The target was the CRISPR-associated endoribonuclease Cas2: MPRLLQDPRKAGHPILVLYDVGDDKCRTKVMTACKDYGLGRWQYSAYHGRLTGAARRELEIRLEKAMGASPGLIAILQLEQWQLDDATLIVGEAKNG

The starting design was a 63-residue minibinder: MSREARRELRRLKYIYRIFLEVYEGLDRRGDDGEIRMIKRLLEKDIPRTYREIVEILEEDARS

Structure prediction before any mutation:
């Protein structure tokens, strides 16, 4: 069943996955893992989507396995909702002073 | 400009803005090794995204 049938407003936090993995086989495993967890490609080496904490932990484990001992970098960042908006609604801005 | 090009342009501008905001937030936190590594990833994606935006605008100007 395609993930497009799930309600996109369901629980979960916006995350951004960035990576730099030179080995073609490892890079393909990283890309496939991101896609399998419903993340969409934003750029060559950047995937974004919403994940629950449990799904994120599962993805982290899978990404570690996919990279194994290969050289590279994978960063998983949790975005804030205000970063996703057009920056016209700022509430509690002192949090990031 | 076609509907598809307008949609892609809006999508790319949104992505570009988010990448810049993430980069700026990391930049304010300093330049330790972990932050620097993440910033380097964005330093690839930011100019690539900008170039894709420019390509759409240049293609539209020729039409």
């Amino acid at each position: 069943m395609p993930r497009l049938l799930q309600d996109p407003r369901k629980a979960g936090h916006p995350i951004l996955v960035l990576y730099d993995v030179g080995d073609d086989k490892c890079r393909t495993k990283v890309m496939t893992a991101c896609k399998d967890y419903g993340l969409g490609r934003w750029q060559y080496s950047a995937y974004h989507g919403r994940l629950t904490g449990a799904a994120r932990r599962e993805l982290e484990i899978r990404l570690e396995k996919a990279m194994g001992a290969s050289p590279g970098l994978i960063a998983i960042l949790q975005l804030e909702q205000w970063q996703l908006d057009d920056a016209t609604l700022i509430v509690g801005e002192a949090k990031n002073g | 400009m076609s509907r598809e090009a307008r949609r892609e342009l809006r999508r790319l501008k949104y992505i570009y803005r988010i990448f810049l905001e993430v980069y700026e937030g990391l930049d304010r936190r300093g330049d330790d090794g972990e932050i620097r590594m993440i910033k380097r990833l964005l330093e690839k994606d930011i100019p690539r995204t900008y170039r894709e935006i420019v390509e759409i605008l240049e293609e539209d100007a020729r039409s």

The site lay mainly on the target's β-strands, where Leu16, Leu18, Trp42, Leu73 and Leu77 offered nonpolar surface beside the polar Asp20 and Gln43. Helix 1 of the binder faced target Trp42, and helix 2 ran across target Leu73, Leu18 and Gln43. All structures and binding effects described here were computed, and none was measured. Each mutant was made from the best binder so far, called the baseline, and compared with it.

The first mutant combined Met37→Arg and Leu42→Arg in helix 2, replacing residues that rested on target Leu73 and Leu18, respectively. With these substitutions, affinity was predicted to fall sharply. No reliable binding pose emerged. Placing charges against leucines was probably costly, although the two effects could not be separated.

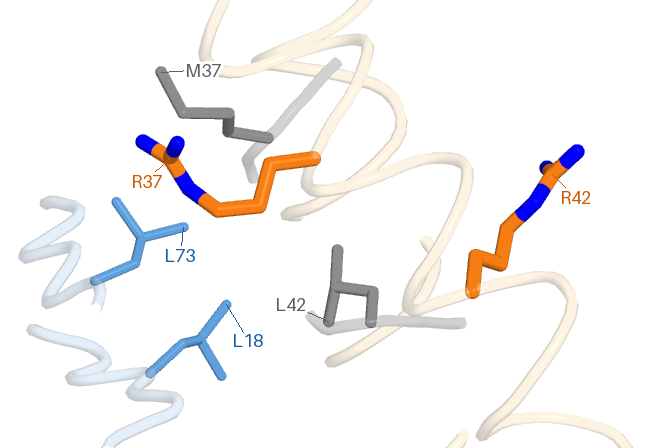
Met37→Arg and Leu42→Arg are overlaid on the baseline pose, with old side chains gray, new ones orange, and target Leu18 and Leu73 blue. These views use one predicted model apiece and draw its polar contacts as dashes; the discussion ignores those that don't recur across predictions.

Glu21→Phe was paired with Thr49→His. Binder Glu21 grazed target Trp82, Gln83 and Ala87, while binder Thr49 hydrogen-bonded to target Gln43. The pair severely compromised predicted affinity, and the complex could not be modelled with confidence. Either ring may have been too bulky, and histidine may have missed the threonine's hydrogen bond.

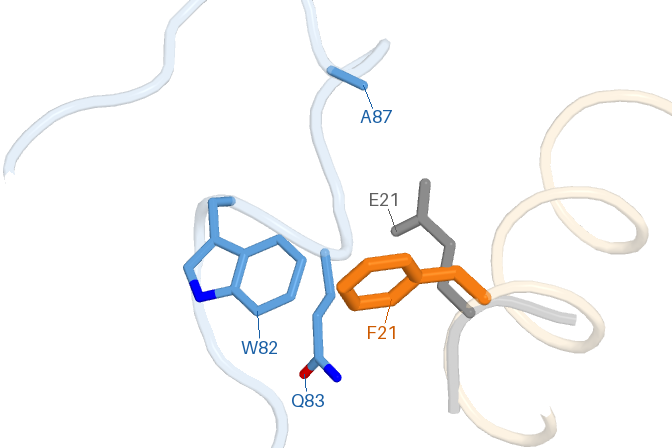
Glu21→Phe is overlaid near target Trp82, Gln83 and Ala87.

Ile15→Leu and Val22→Ile altered helix 1, where the isoleucine lay against target Trp42 and the valine brushed target Leu77, Leu79 and Gln83. The binder bearing both was predicted to fall far short of the baseline, and its placement became uncertain. Both substitutions preserved nonpolar character, which suggested a problem of shape.

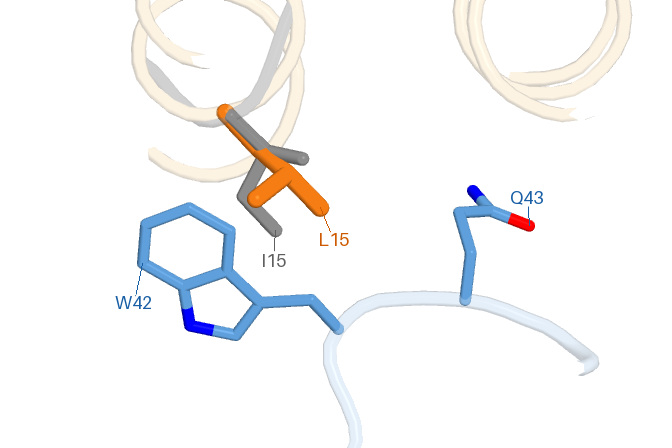
Ile15→Leu is overlaid beside target Trp42 and Gln43.

Tyr14→Arg replaced another neighbour of target Trp42, and the accompanying Arg28→Leu changed a residue with no lasting target contact. Relative to the baseline, computed affinity decreased greatly, with no dependable pose. Lost aromatic packing was a plausible cause, but this mutant did not isolate it.

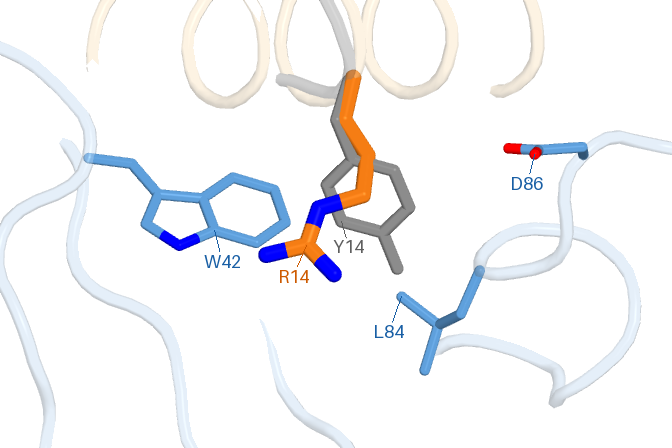
Tyr14→Arg is overlaid near target Trp42, Leu84 and Asp86.

Ile18→Val shortened a side chain on target Trp42, while Gly25→Ala added a methyl group where there had been no stable contact. This mutant showed a gain in predicted affinity and became the baseline. Binder Val18 still met Trp42, and binder Ala25 now reached target Leu84. Alanine also favors a helix more than glycine does, though either substitution could have supplied the gain.

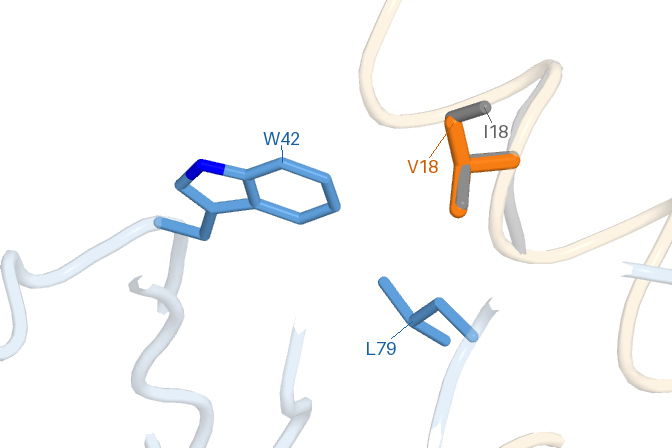
Ile18→Val is shown with target Trp42 and Leu79.

Glu34→Ser trimmed a helix 2 residue that leaned on target Leu89. After this substitution, affinity was expected to drop steeply, and the binder had no well-defined position. Glutamate's methylene groups can pack against a leucine, and serine was probably too short to do so.

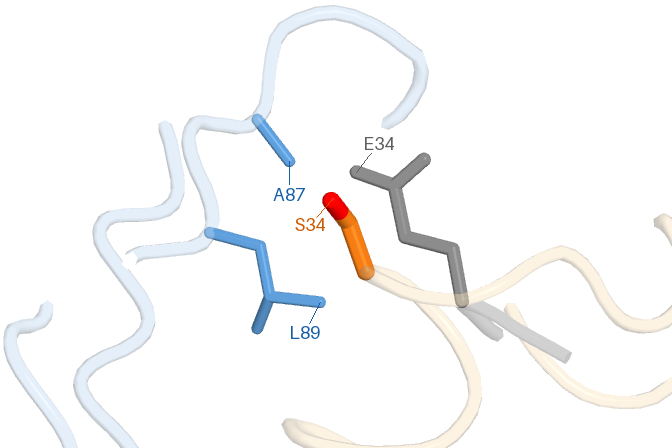
Glu34→Ser is overlaid beside target Ala87 and Leu89.

Leu42→Ala came with Arg48→His. The leucine sat against target Leu18, whereas the arginine by now only skimmed target Tyr44. Together the substitutions greatly weakened predicted binding and left no trustworthy pose. Alanine may have opened a cavity over Leu18, although the histidine could also have contributed.

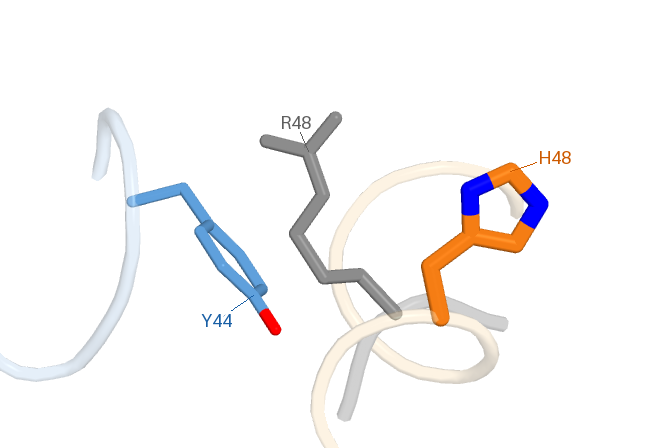
Arg48→His is overlaid next to target Tyr44.

Glu52→Gln removed the charge from a residue hydrogen-bonded to target Gln43. The binder bearing it outperformed the baseline in the prediction, and the substitution was carried forward. Binder Gln52 kept the bond, so the contacts alone did not explain the gain. An amide can both donate and accept hydrogen bonds, which may have made it the better partner.

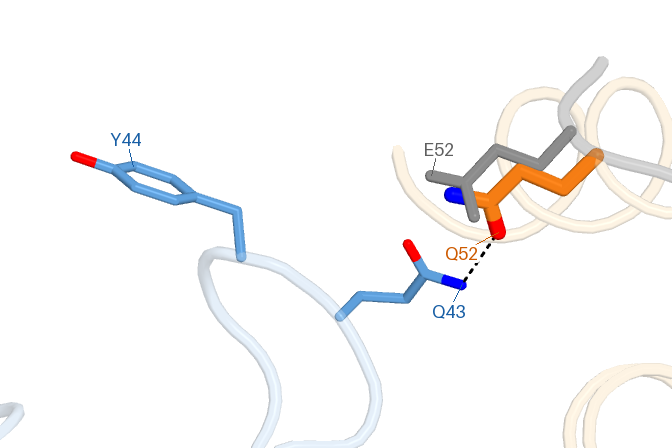
Glu52→Gln is shown with target Gln43 and Tyr44.

Ile15→Thr put a smaller, polar side chain at a position touching target Trp42. Modelled affinity fell far below that of the baseline, and no convincing complex formed. Threonine retains isoleucine's β-branch, so branching alone appeared insufficient without the larger nonpolar surface.

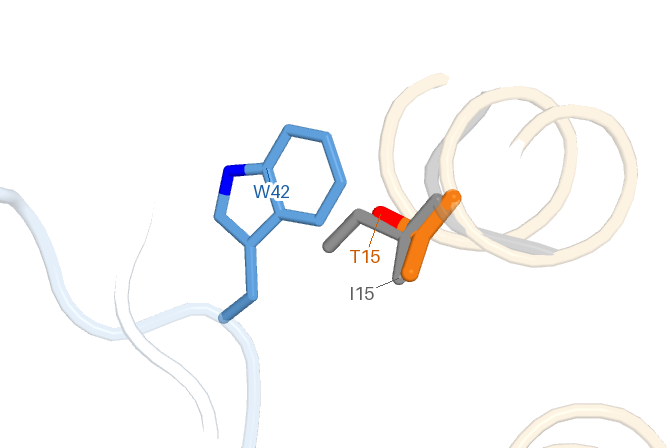
Ile15→Thr is overlaid against target Trp42.

Met37→Arg was next made alone, replacing a methionine that lay on target Leu73 and Val91. The computed result was a loss of affinity. The arginine formed a salt bridge with target Glu93, but the methionine's contacts disappeared, as did that between binder Ile38 and target Leu77. The ion pair apparently did not repay the lost nonpolar packing.

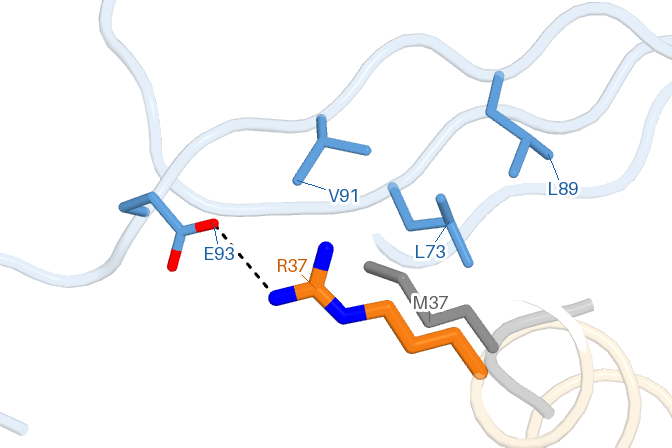
Met37→Arg is shown among target Leu73, Leu89, Val91 and Glu93.

Phe19→Met removed a ring nestled among target Leu16, Trp42 and Gln43. With methionine there, affinity was predicted to decline sharply, and the pose was unresolved. A flexible chain probably could not replace the broad, rigid face of phenylalanine.

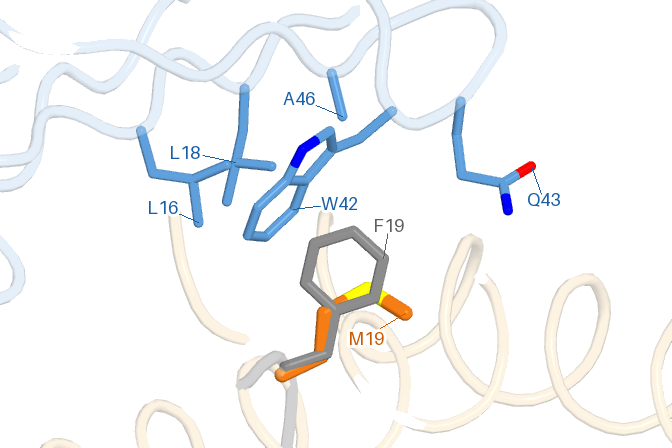
Phe19→Met is overlaid among target Leu16, Leu18, Trp42, Gln43 and Ala46.

Ile15→Phe enlarged the side chain resting on target Trp42. The substitution badly impaired predicted affinity, and the binder could not be placed reliably. Since both a smaller and a larger residue had fared poorly, this position seemed to require a close fit to isoleucine's shape.

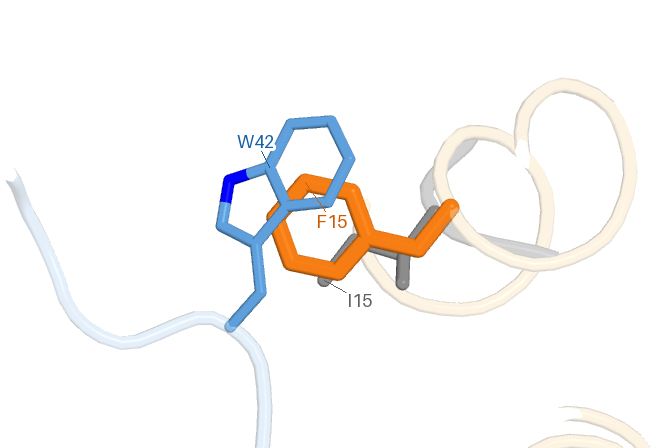
Ile15→Phe is overlaid beside target Trp42.

Phe19→Leu offered a branched aliphatic group in place of the ring contacting target Leu16, Trp42 and Gln43. This binder was computed to perform far below the baseline. The leucine only grazed Leu16 and Trp42 and no longer met Gln43. As with methionine, hydrophobicity without the ring's reach appeared inadequate.

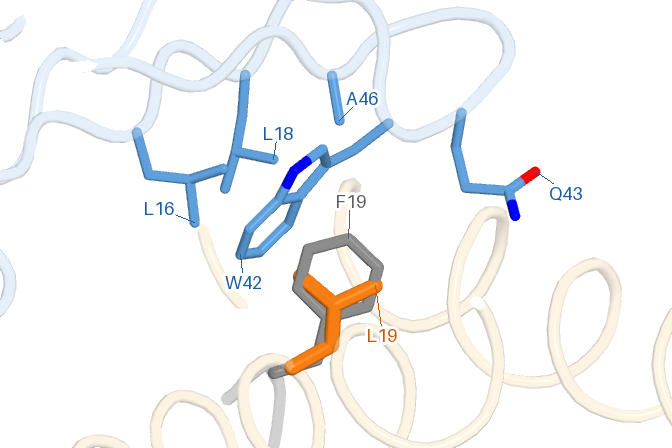
Phe19→Leu is shown with target Leu16, Leu18, Trp42, Gln43 and Ala46.

Leu26→Tyr was combined with Asp45→Asn. The leucine had no persistent target contact, and the aspartate lay against target Gln43. Predicted affinity rose above that of the baseline, and both substitutions were kept. Binder Tyr26 settled onto target Leu77 and Leu84, binder Asn45 lightly touched target Leu18, Gln43 and Ala46, and binder Met37 lost contact with target Val91. The gain could have come from added aromatic packing, from removing a charge near nonpolar surface, or from both.

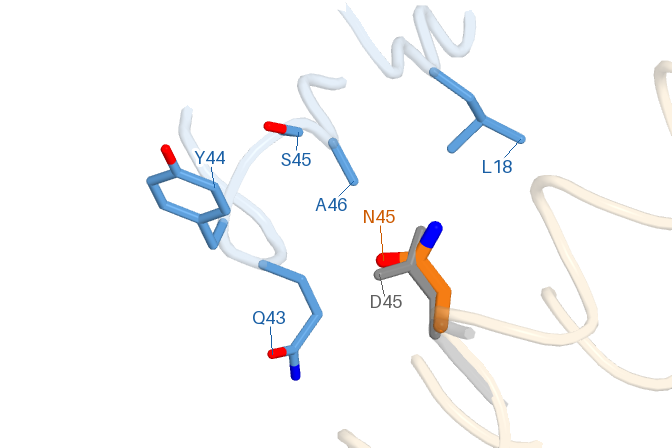
Asp45→Asn is shown with target Leu18, Gln43, Tyr44, Ser45 and Ala46.

Arg17→His changed a helix 1 residue with no regular partner on the target. The mutant registered a loss in predicted affinity. The histidine brushed target Ala87, while binder Ala25 lost a contact it had been making with target Trp82. The effect may therefore have been indirect, through the seating of the helix.

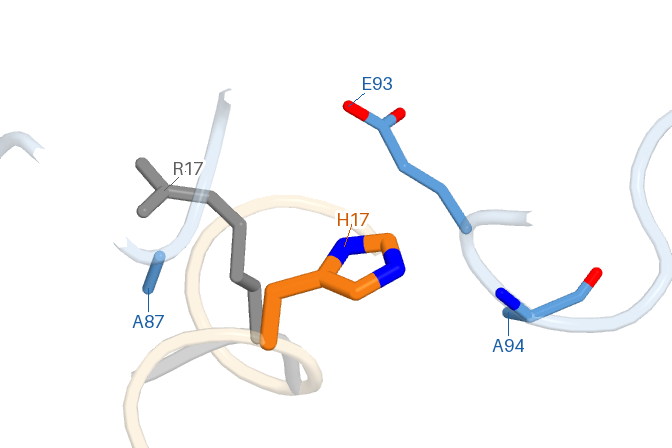
Arg17→His is shown near target Ala87, Glu93 and Ala94.

Arg17→His was then joined by Met37→Arg, at a methionine that now touched target Leu73 and Leu89. With both present, affinity was expected to decrease greatly. The binder shifted, with its His17 on target Ile90 and its Arg37 on target Leu73. Binder Val18 and Val22 gained target Leu84 and Leu79, respectively, but binder Val22 and Ala25 left target Trp82, and binder Tyr26 left Leu84. The new contacts were apparently a poor exchange for the old.

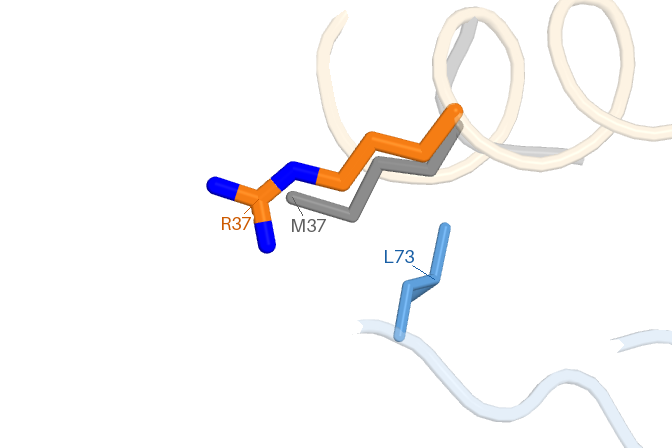
Met37→Arg is shown beside target Leu73.

Tyr14→Phe removed the hydroxyl from a ring on target Trp42, while Met37→Arg again replaced the partner of target Leu73 and Leu89. The combination cut predicted affinity severely and yielded no credible pose. The loss exceeded that from Met37→Arg alone on an earlier baseline, which hinted at a role for the hydroxyl without establishing one.

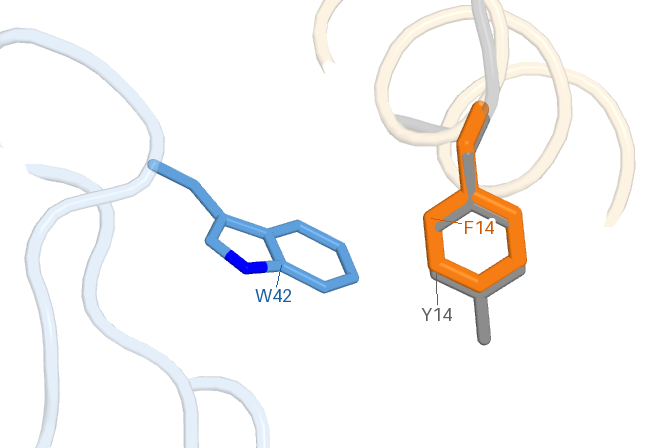
Tyr14→Phe is overlaid against target Trp42.

Phe19→Met was repeated on the current baseline, where the ring still met target Leu16, Trp42 and Gln43. In the prediction, this binder trailed the baseline by a wide margin and again lacked a settled pose. The intervening substitutions had evidently not relieved the need for the ring.

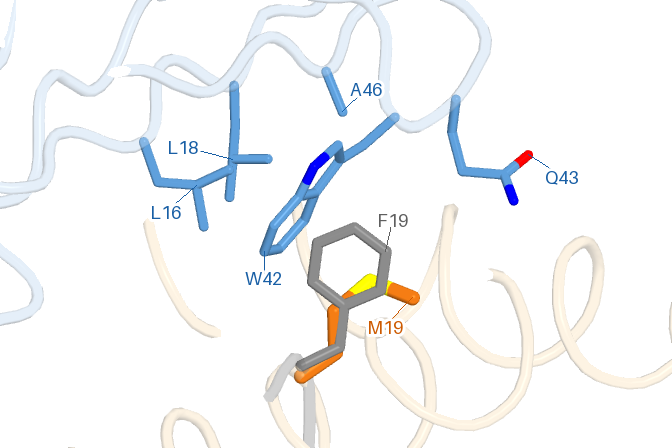
Phe19→Met is overlaid near target Leu16, Leu18, Trp42, Gln43 and Ala46.

Glu21→Ser, at a residue just touching target Trp82, was paired with Met37→Arg, at the contact with target Leu73 and Leu89. Compared with the baseline, modelled affinity decreased. The pose moved, bringing binder Ser21, Lys13 and Val18 onto target Gln83, Leu89 and Leu84, respectively, while the arginine retained only Leu73. Binder Val22 and Ala25 again parted from Trp82, and binder Tyr26 from Leu84. These losses matched those of the Arg17→His and Met37→Arg pair, suggesting that the shared arginine helped displace the binder.

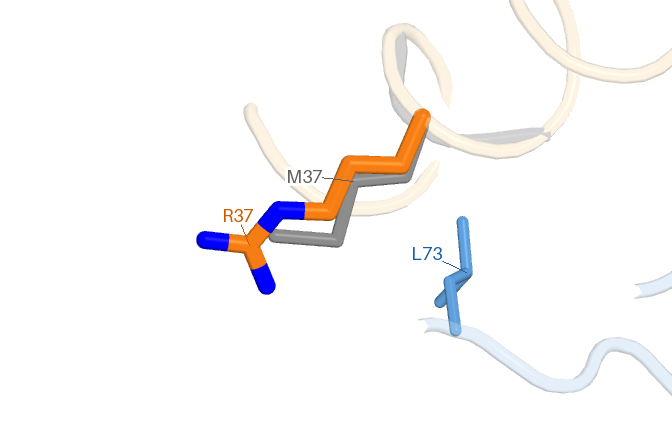
Met37→Arg is shown next to target Leu73.

The best design carried Ile18→Val, Gly25→Ala, Leu26→Tyr, Asp45→Asn and Glu52→Gln. Its interface was modelled with confidence, and it was predicted to bind far better than the starting design.

Its sequence was: MSREARRELRRLKYIYRVFLEVYEAYDRRGDDGEIRMIKRLLEKNIPRTYRQIVEILEEDARS

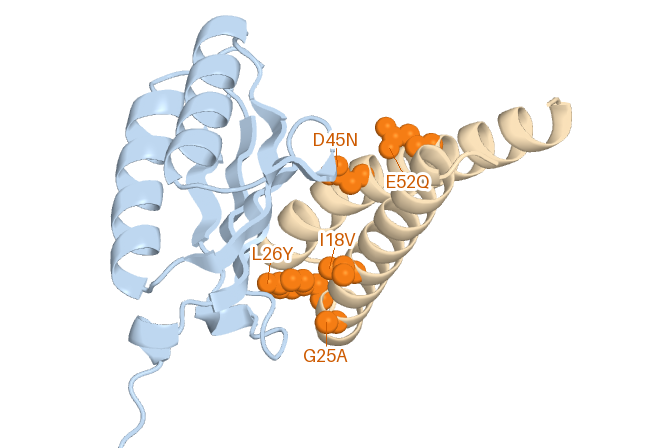
The whole final complex is shown with the target pale blue, the binder pale orange, and side chains that differ from the start as orange spheres.

The predictions favored a binder whose first helix fitted closely around target Trp42, using tyrosine at position 14, isoleucine at 15, a compact nonpolar residue at 18 and phenylalanine at 19. Farther along, binder Val22 and Ala25 covered target Trp82, and binder Tyr26 extended the interface over target Leu77 and Leu84. On the second helix, they favored nonpolar Met37, Ile38, Leu41 and Leu42 against the target's strand leucines, with a side chain at 34 long enough to reach target Leu89. Neutral polar residues suited the region around target Gln43, where binder Thr49 and Gln52 made hydrogen bonds and binder Asn45 lay close by. Binder Arg11 bonded to the backbone of target Arg41, and binder Lys44 formed a salt bridge with target Asp20, although these two positions, like 38 and 41, were never varied.

The predictions disfavored resizing binder Ile15, exchanging the ring of binder Phe19 for an aliphatic chain, shortening binder Glu34 to serine, and placing histidine at position 17. They also disfavored arginine at position 37, even when it gained a salt bridge.